Side-chain recognition between a minibinder and a Microbacterium nuclease

The surface that the binder covered on this Microbacterium nuclease consisted of a largely nonpolar helical stretch, the loops beside it, and an acidic and a basic side chain supplied by strands. The binder was a three-helix protein of 68 residues. All structures and binding effects described here were predicted by a model, and experiments might show otherwise.

Target sequence: MSRTISSTVHPIQRCMASANPAAWWDGLVSRVDGAEVSIVLLNGETVLVRVVGPTVDIAAGEPVGYHPVAELLSASAILTTARVA

Starting binder: QSVKEIFEELLEELIEHAEEYDLDEFERELRRDGRNLKRYYRKNGDKEAVRKSEKGVKKILKEIKKLN

Co-folded model of the target and the binder:
């Protein structure tokens, strides 16, 4: 992985995500408001997540994944912990 | 990947790298991810995977007690 990994990410989270690749939700960022990131998933559903720790530089329209088991938000530049609001 | 394999990987990670972890933090994260995993399988209707997830978490918690 060639991205910055936030210090909020625990090794268990990475292990859990690696072991459960089918659990990833894929989508596009629809809105960013501080630590809150709104995602429109491929199935049309919207999920609001809150980034834990430092805010991230993620743009509207950007492809992202969210792993609901590991609580990971995956973007091109960063992997960070985020929790469903 | 099966529930058994997930927890075998986590157990191996704990045993091989125990000195690198804050065991209290490891336990907290394990409980959180375990709850999320059960919810994921419950939403999918996979009751056996829910049961195995509960069993897997308990097994690792016992190992943490031995190390802590």
């Amino acid at each position: 992985m060639s991205r910055t990994i936030s210090s909020t990410v625990h090794p268990i989270q990475r292990c859990m995500a690696s072991a459960n690749p089918a659990a990833w939700w894929d989508g596009l960022v629809s809105r960013v408001d501080g630590a809150e990131v709104s995602i429109v998933l491929l199935n049309g559903e919207t999920v609001l997540v809150r980034v834990v720790g430092p805010t991230v530089d993620i743009a509207a329209g950007e492809p992202v994944g969210y792993h609901p088991v590991a609580e990971l938000l995956s973007a091109s530049a960063i992997l960070t912990t985020a929790r469903v609001a | 990947q099966s529930v058994k394999e997930i927890f075998e990987e986590l157990l191996e990670e704990l045993i091989e790298h125990a000195e690198e972890y804050d065991l209290d933090e490891f336990e907290r994260e394990l409980r959180r991810d375990g709850r999320n995993l059960k919810r994921y399988y419950r939403k999918n209707g996979d009751k056996e995977a829910v049961r195995k997830s509960e069993k897997g978490v308990k097994k690792i918690l016992k190992e943490i007690k031995k190390l802590n």

The binder's first helix laid I6 and L10 along target I12, C15, M16 and A19. Its second helix ran from target H10, past I12 and the charged E71 and R83, to V69 and A23. Each round altered the running best, initially this starting design, and was judged against it.

In round 1, R32→Q on the second helix gave a large predicted loss. The arginine had lain against target E71 and R83 and formed a salt bridge with E71, which glutamine only grazed. The bridge was probably worth more than any relief from removing a positive charge near target R83, although binder I6 and Y21 also lost contacts.

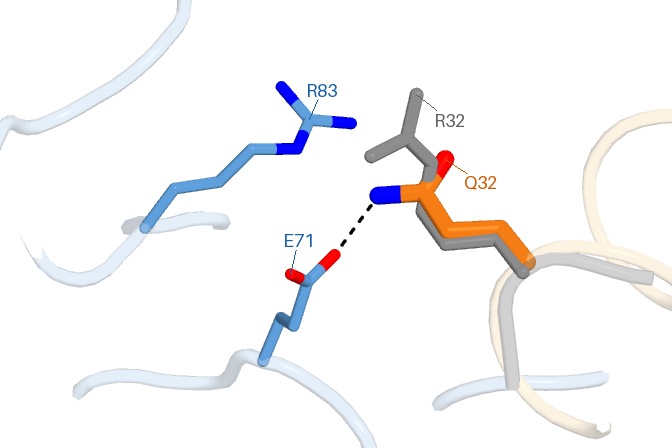
Binder R32→Q beside target E71 and R83, with the old side chain gray, the new one orange and target residues blue. Each close-up shows one of several predicted models, with close polar atoms joined by dashes; some don't hold up in repeat predictions, and the text doesn't count them.

E29→S, a turn earlier on that helix, ranked far lower in round 2. Glutamate had reached target H10, I12 and Q13, whereas serine touched only H10, and binder Y21 and E25 came away from that histidine. Serine was apparently too short to span this patch.

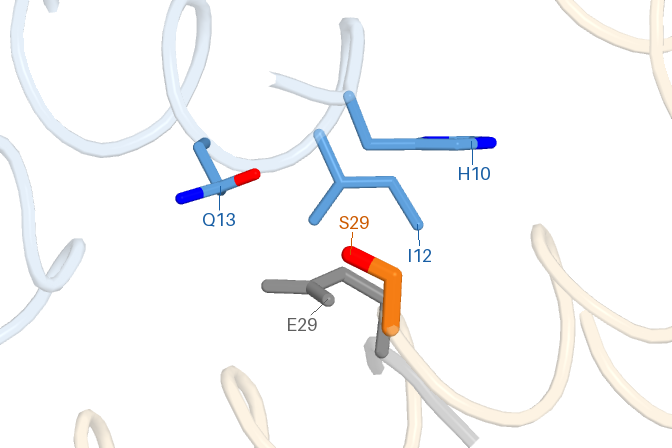
Binder E29→S with target H10, I12 and Q13.

Round 3 made Y21→F in the loop between the first two helices, and the variant underperformed greatly in silico. Tyrosine had rested on target H10 and P11, but phenylalanine kept no lasting contact. Since the two differ only by a hydroxyl, that group may have helped to position the ring.

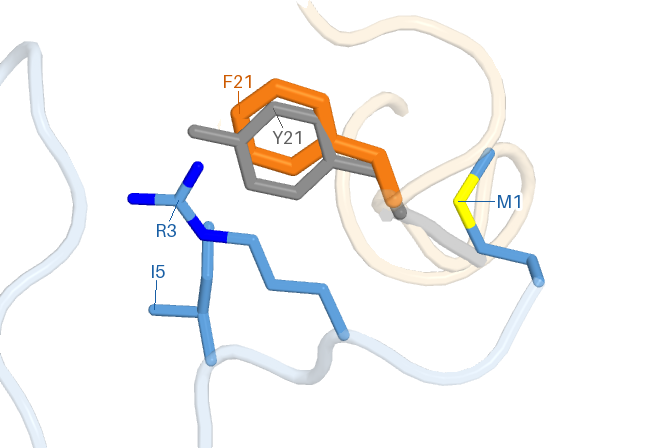
Binder Y21→F with target M1, R3 and I5, the old binder superimposed on the new pose.

L30→V, on the second helix, was far inferior by the score in round 4. Valine settled against target I12, which leucine had merely brushed, but the binder shifted. Binder E29 gained a salt bridge to target R83 and binder I6 exchanged target M16 for C15, while binder F26 left target I12 and binder Y21 left target H10. A closer local contact seems to have come at the expense of the wider fit.

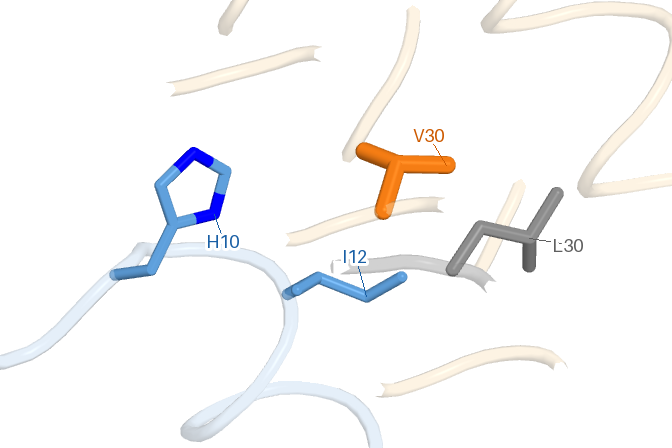
Binder L30→V with target H10 and I12.

The change in round 5, E29→L, was expected to reduce affinity. Leucine retained target H10 and I12 but not Q13, and binder L10, F26 and R32 each lost some packing, despite a new hydrogen bond from binder N36 to target E71. The penalty was milder than with serine, suggesting that a longer carbon chain reproduced part of glutamate's role.

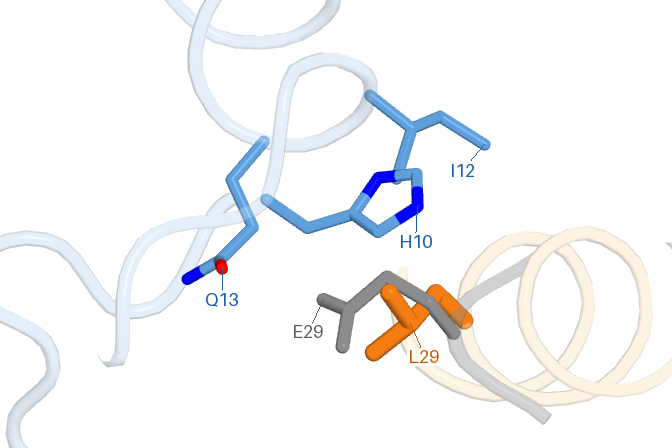
Binder E29→L with target H10, I12 and Q13.

R32→L ranked far lower in round 6. The binder could not be placed reliably, so there were no new contacts to read. Leucine, like glutamine, cannot form a salt bridge with target E71, which strengthened the inference that the positive charge mattered.

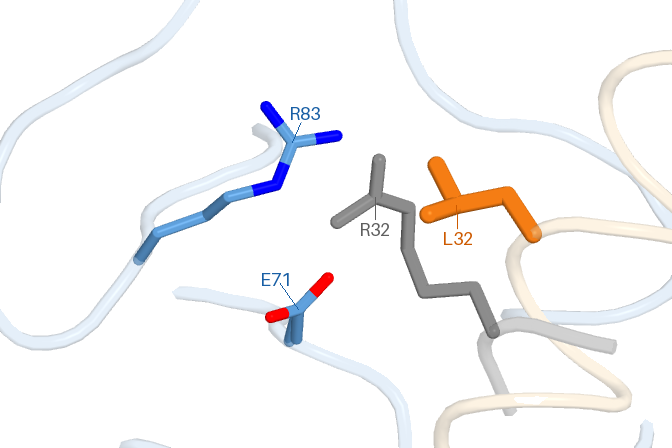
Binder R32→L with target E71 and R83.

In round 7, E29→G brought a large predicted loss and left the binding geometry uncertain. Glycine has no side chain to lay across target H10, I12 and Q13, and its flexibility tends to destabilize helices. Either effect could have contributed, and the starting design remained the running best.

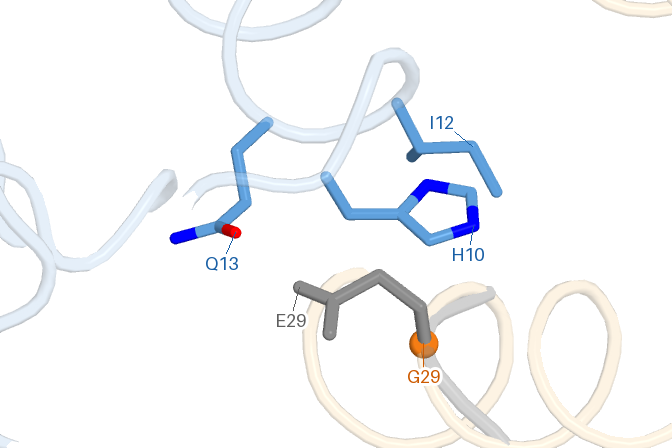
Binder E29→G superimposed on the earlier pose, with target H10, I12 and Q13.

Round 8 combined K4→E/E9→D on the first helix and outperformed the running best in silico. Binder K4 had made no lasting contact, binder E9 had only skimmed target C15 and A19, and neither replacement engaged the target. The binder nevertheless shifted, bringing its V3 onto target A19 and its I6 onto target C15 and S18 in place of M16, while its Y21 and E25 left target H10. This reseating may explain the result, but neither change could be credited alone. Both were carried forward.

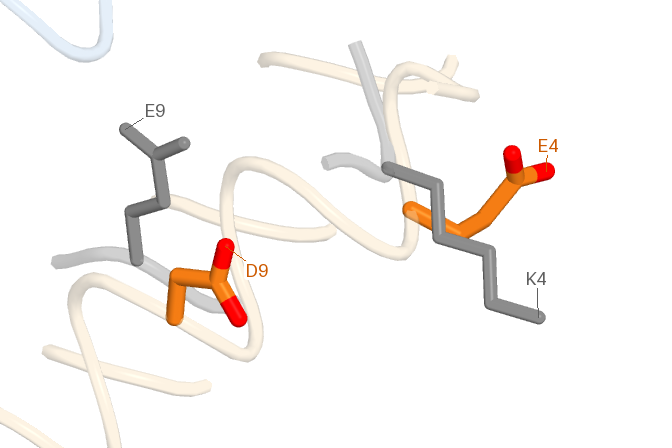
Binder K4→E/E9→D, the old binder superimposed on the new pose, with no target residue near enough to draw.

Round 9 combined I6→N/F7→I on the same helix and was far inferior by the score. The two original side chains had together covered target C15, M16, S18 and A19. Asparagine kept only target A19, hydrogen bonding to its backbone, and the new isoleucine made no stable contact. That bond, and another from binder Y41 to target N20, apparently could not repay the lost nonpolar packing, though the share of each change was unresolved.

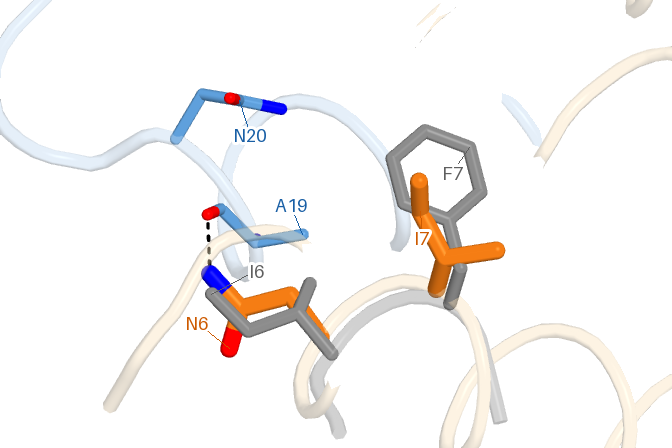
Binder I6→N/F7→I with target A19 and N20, the old binder superimposed on the new pose.

Y41→K, near the end of the second helix, gave a predicted gain in round 10 and joined the running best. Neither tyrosine nor lysine touched the target consistently, so the contacts did not explain the improvement.

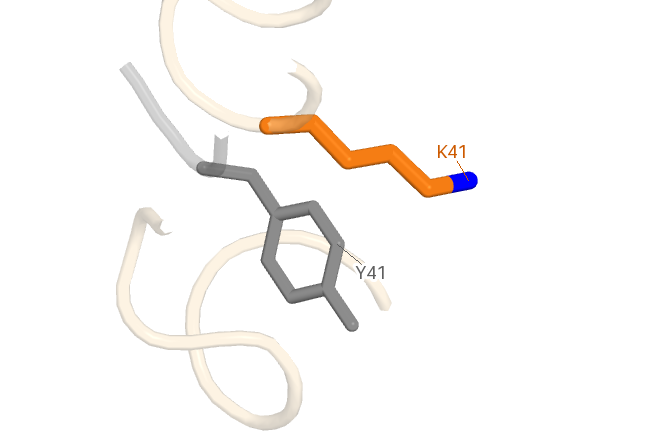
Binder Y41→K, with no target residue near enough to draw.

In round 11, N36→W on the second helix ranked lower. Asparagine had lain against target V69 and hydrogen bonded to its backbone. Tryptophan still touched that valine but bonded to target E71 instead, and binder E29 withdrew from target I12 and Q13. A small amide seemed better suited than a bulky ring to reaching the backbone of this loop.

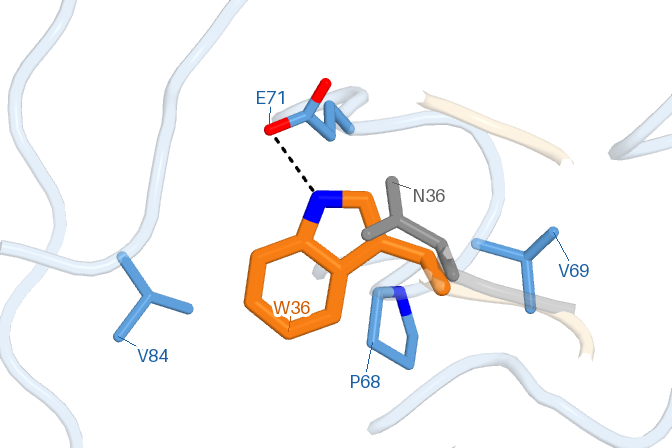
Binder N36→W with target P68, V69, E71 and V84.

Y40→N, a turn further along, was expected to reduce affinity sharply in round 12. Tyrosine had covered target A23 and V69 and hydrogen bonded to the A23 backbone, while the variant yielded no trustworthy pose. Asparagine can form hydrogen bonds too, but presumably lacked the reach and broad surface of the ring.

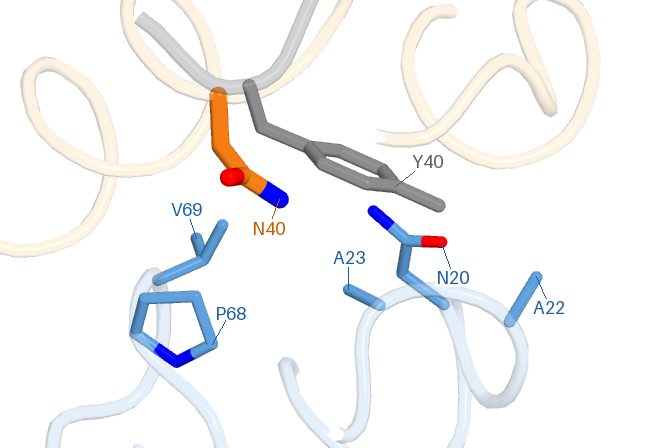
Binder Y40→N with target N20, A22, A23, P68 and V69.

Round 13 introduced F26→L early in the second helix and ranked about level with the running best. Leucine kept target H10 and I12 and added P11, while binder E25 gained a contact and binder D33 lost one. An aromatic ring therefore appeared dispensable here, although the change was not adopted.

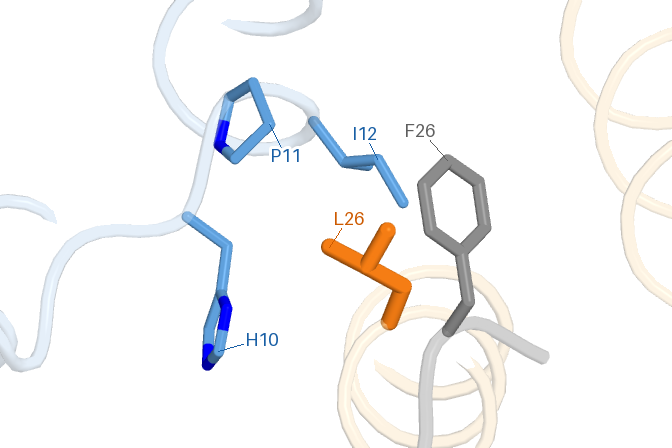
Binder F26→L with target H10, P11 and I12.

N36→F underperformed heavily in silico in round 14, with no dependable placement of the binder. The phenylalanine side chain can provide neither asparagine's hydrogen bond to target V69 nor tryptophan's to target E71. The order of the three residues suggested that this position needed a hydrogen bond donor, preferably a compact one.

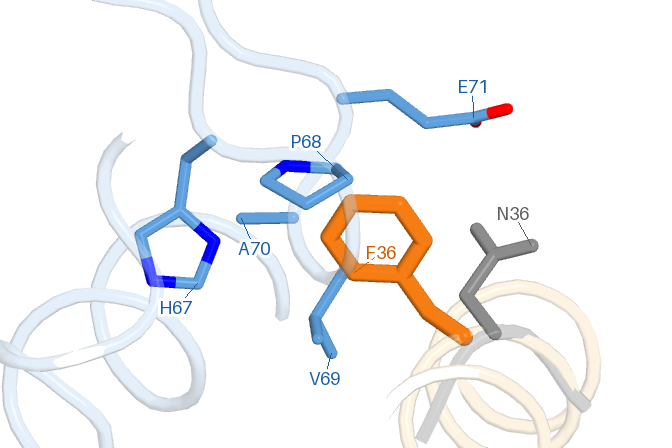
Binder N36→F superimposed on the earlier pose, with target H67, P68, V69, A70 and E71.

In round 15, I6→H produced a large predicted loss. Isoleucine had fitted against target C15, S18 and A19, whereas the pose with histidine was uncertain. A polar ring was probably a poor match for this patch of small side chains, in keeping with the earlier pair of changes that put asparagine here.

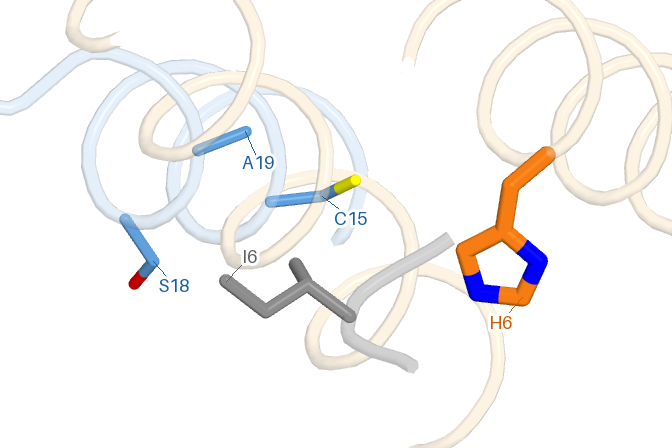
Binder I6→H superimposed on the earlier pose, with target C15, S18 and A19.

D33→I, in the middle of the second helix, was superior by the score in round 16 and was carried forward. Aspartate had held a negative charge against target I12 and M16, close to the likewise negative E71. Isoleucine kept both nonpolar partners and extended to target V69 and A70, plausibly improving burial while removing a repulsion. Binder N36 gained a hydrogen bond to target E71, and binder S53 reached target M16. The design tolerated binder F26 leaving target I12 and binder E29 leaving target I12 and Q13.

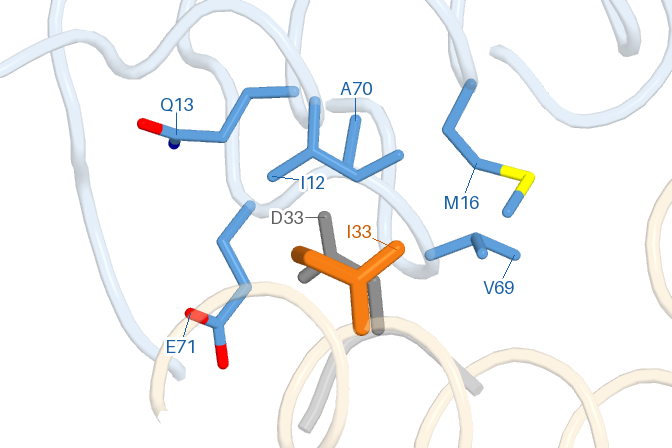
Binder D33→I with target I12, Q13, M16, V69, A70 and E71.

L10→I, on the first helix, left predicted affinity essentially unchanged in round 17 and was not kept. Leucine had touched target P11, I12 and C15, and its isomer gave up I12. Binder I33 also traded target V69 and A70 for Q13, and binder Y21 left target P11, so the packing seemed to allow some rearrangement.

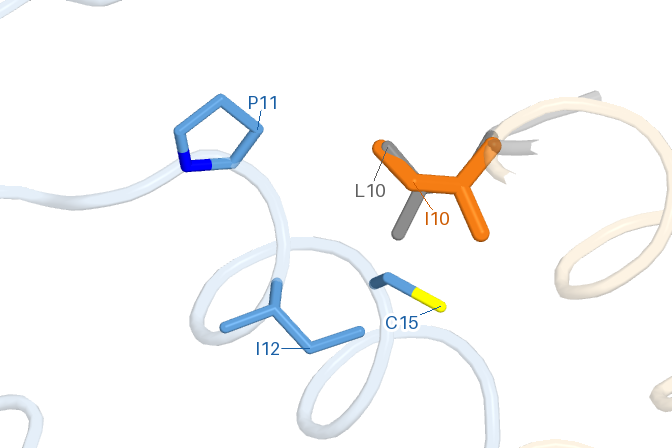
Binder L10→I with target P11, I12 and C15.

Round 18 placed E54→D on the third helix, with neither a clear predicted gain nor a loss. Both acids stayed off the interface. Binder H17 and E20 acquired contacts with target R3, including a salt bridge from the glutamate, but these brought no evident benefit and the running best stood.

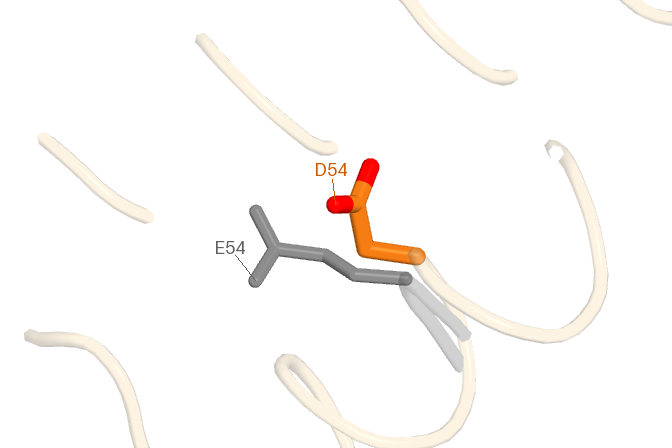
Binder E54→D, with no target residue near enough to draw.

In round 19, L37→F on the second helix ranked lower. Phenylalanine met target M16 and V69 just as leucine had, but binder I33 lost its contact with that valine. The larger ring may have crowded its neighbor without finding new partners of its own.

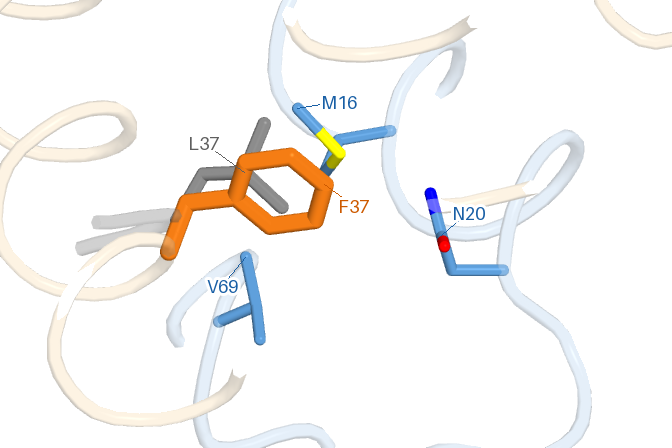
Binder L37→F with target M16, N20 and V69.

The best design overall carried K4→E/E9→D/D33→I/Y41→K. It ranked far higher than the start, and its interface was predicted with confidence.

Final binder: QSVEEIFEDLLEELIEHAEEYDLDEFERELRRIGRNLKRYKRKNGDKEAVRKSEKGVKKILKEIKKLN

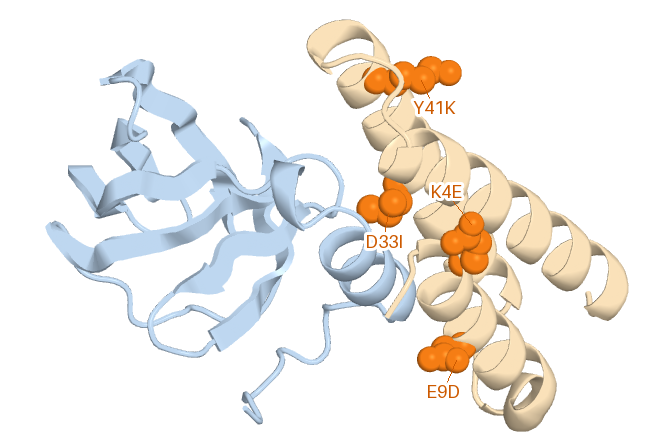
The whole final complex, with the target pale blue, the binder pale orange and side chains that differ from the start as orange spheres.

Taken together, the predictions favored a nonpolar binder surface over the target's helical stretch and neighboring loop. Binder V3, I6, F7 and L10 covered the target face from P11 to A19, while binder L30, I33 and L37 spanned target I12, M16, V69 and A70. Isoleucine was preferred to aspartate at binder position 33, and leucine to valine at 30 and to phenylalanine at 37. Positions 10 and 26 each accepted another hydrophobic residue.

Around that center, the predictions favored specific binder side chains: a positive R32 near target E71, a compact donor at 36 for the target V69 backbone, a long glutamate at 29 beside target H10 and R83, and tyrosines at 21, against target P11, and at 40, against target A23 and V69. Away from direct contact they preferred binder E4 and D9 as a pair, and K41, for reasons that remained unclear. They weighed against polar residues at binder position 6, a missing hydroxyl at 21, short side chains at 29 or 40, neutral ones at 32, and large rings at 36 or 37.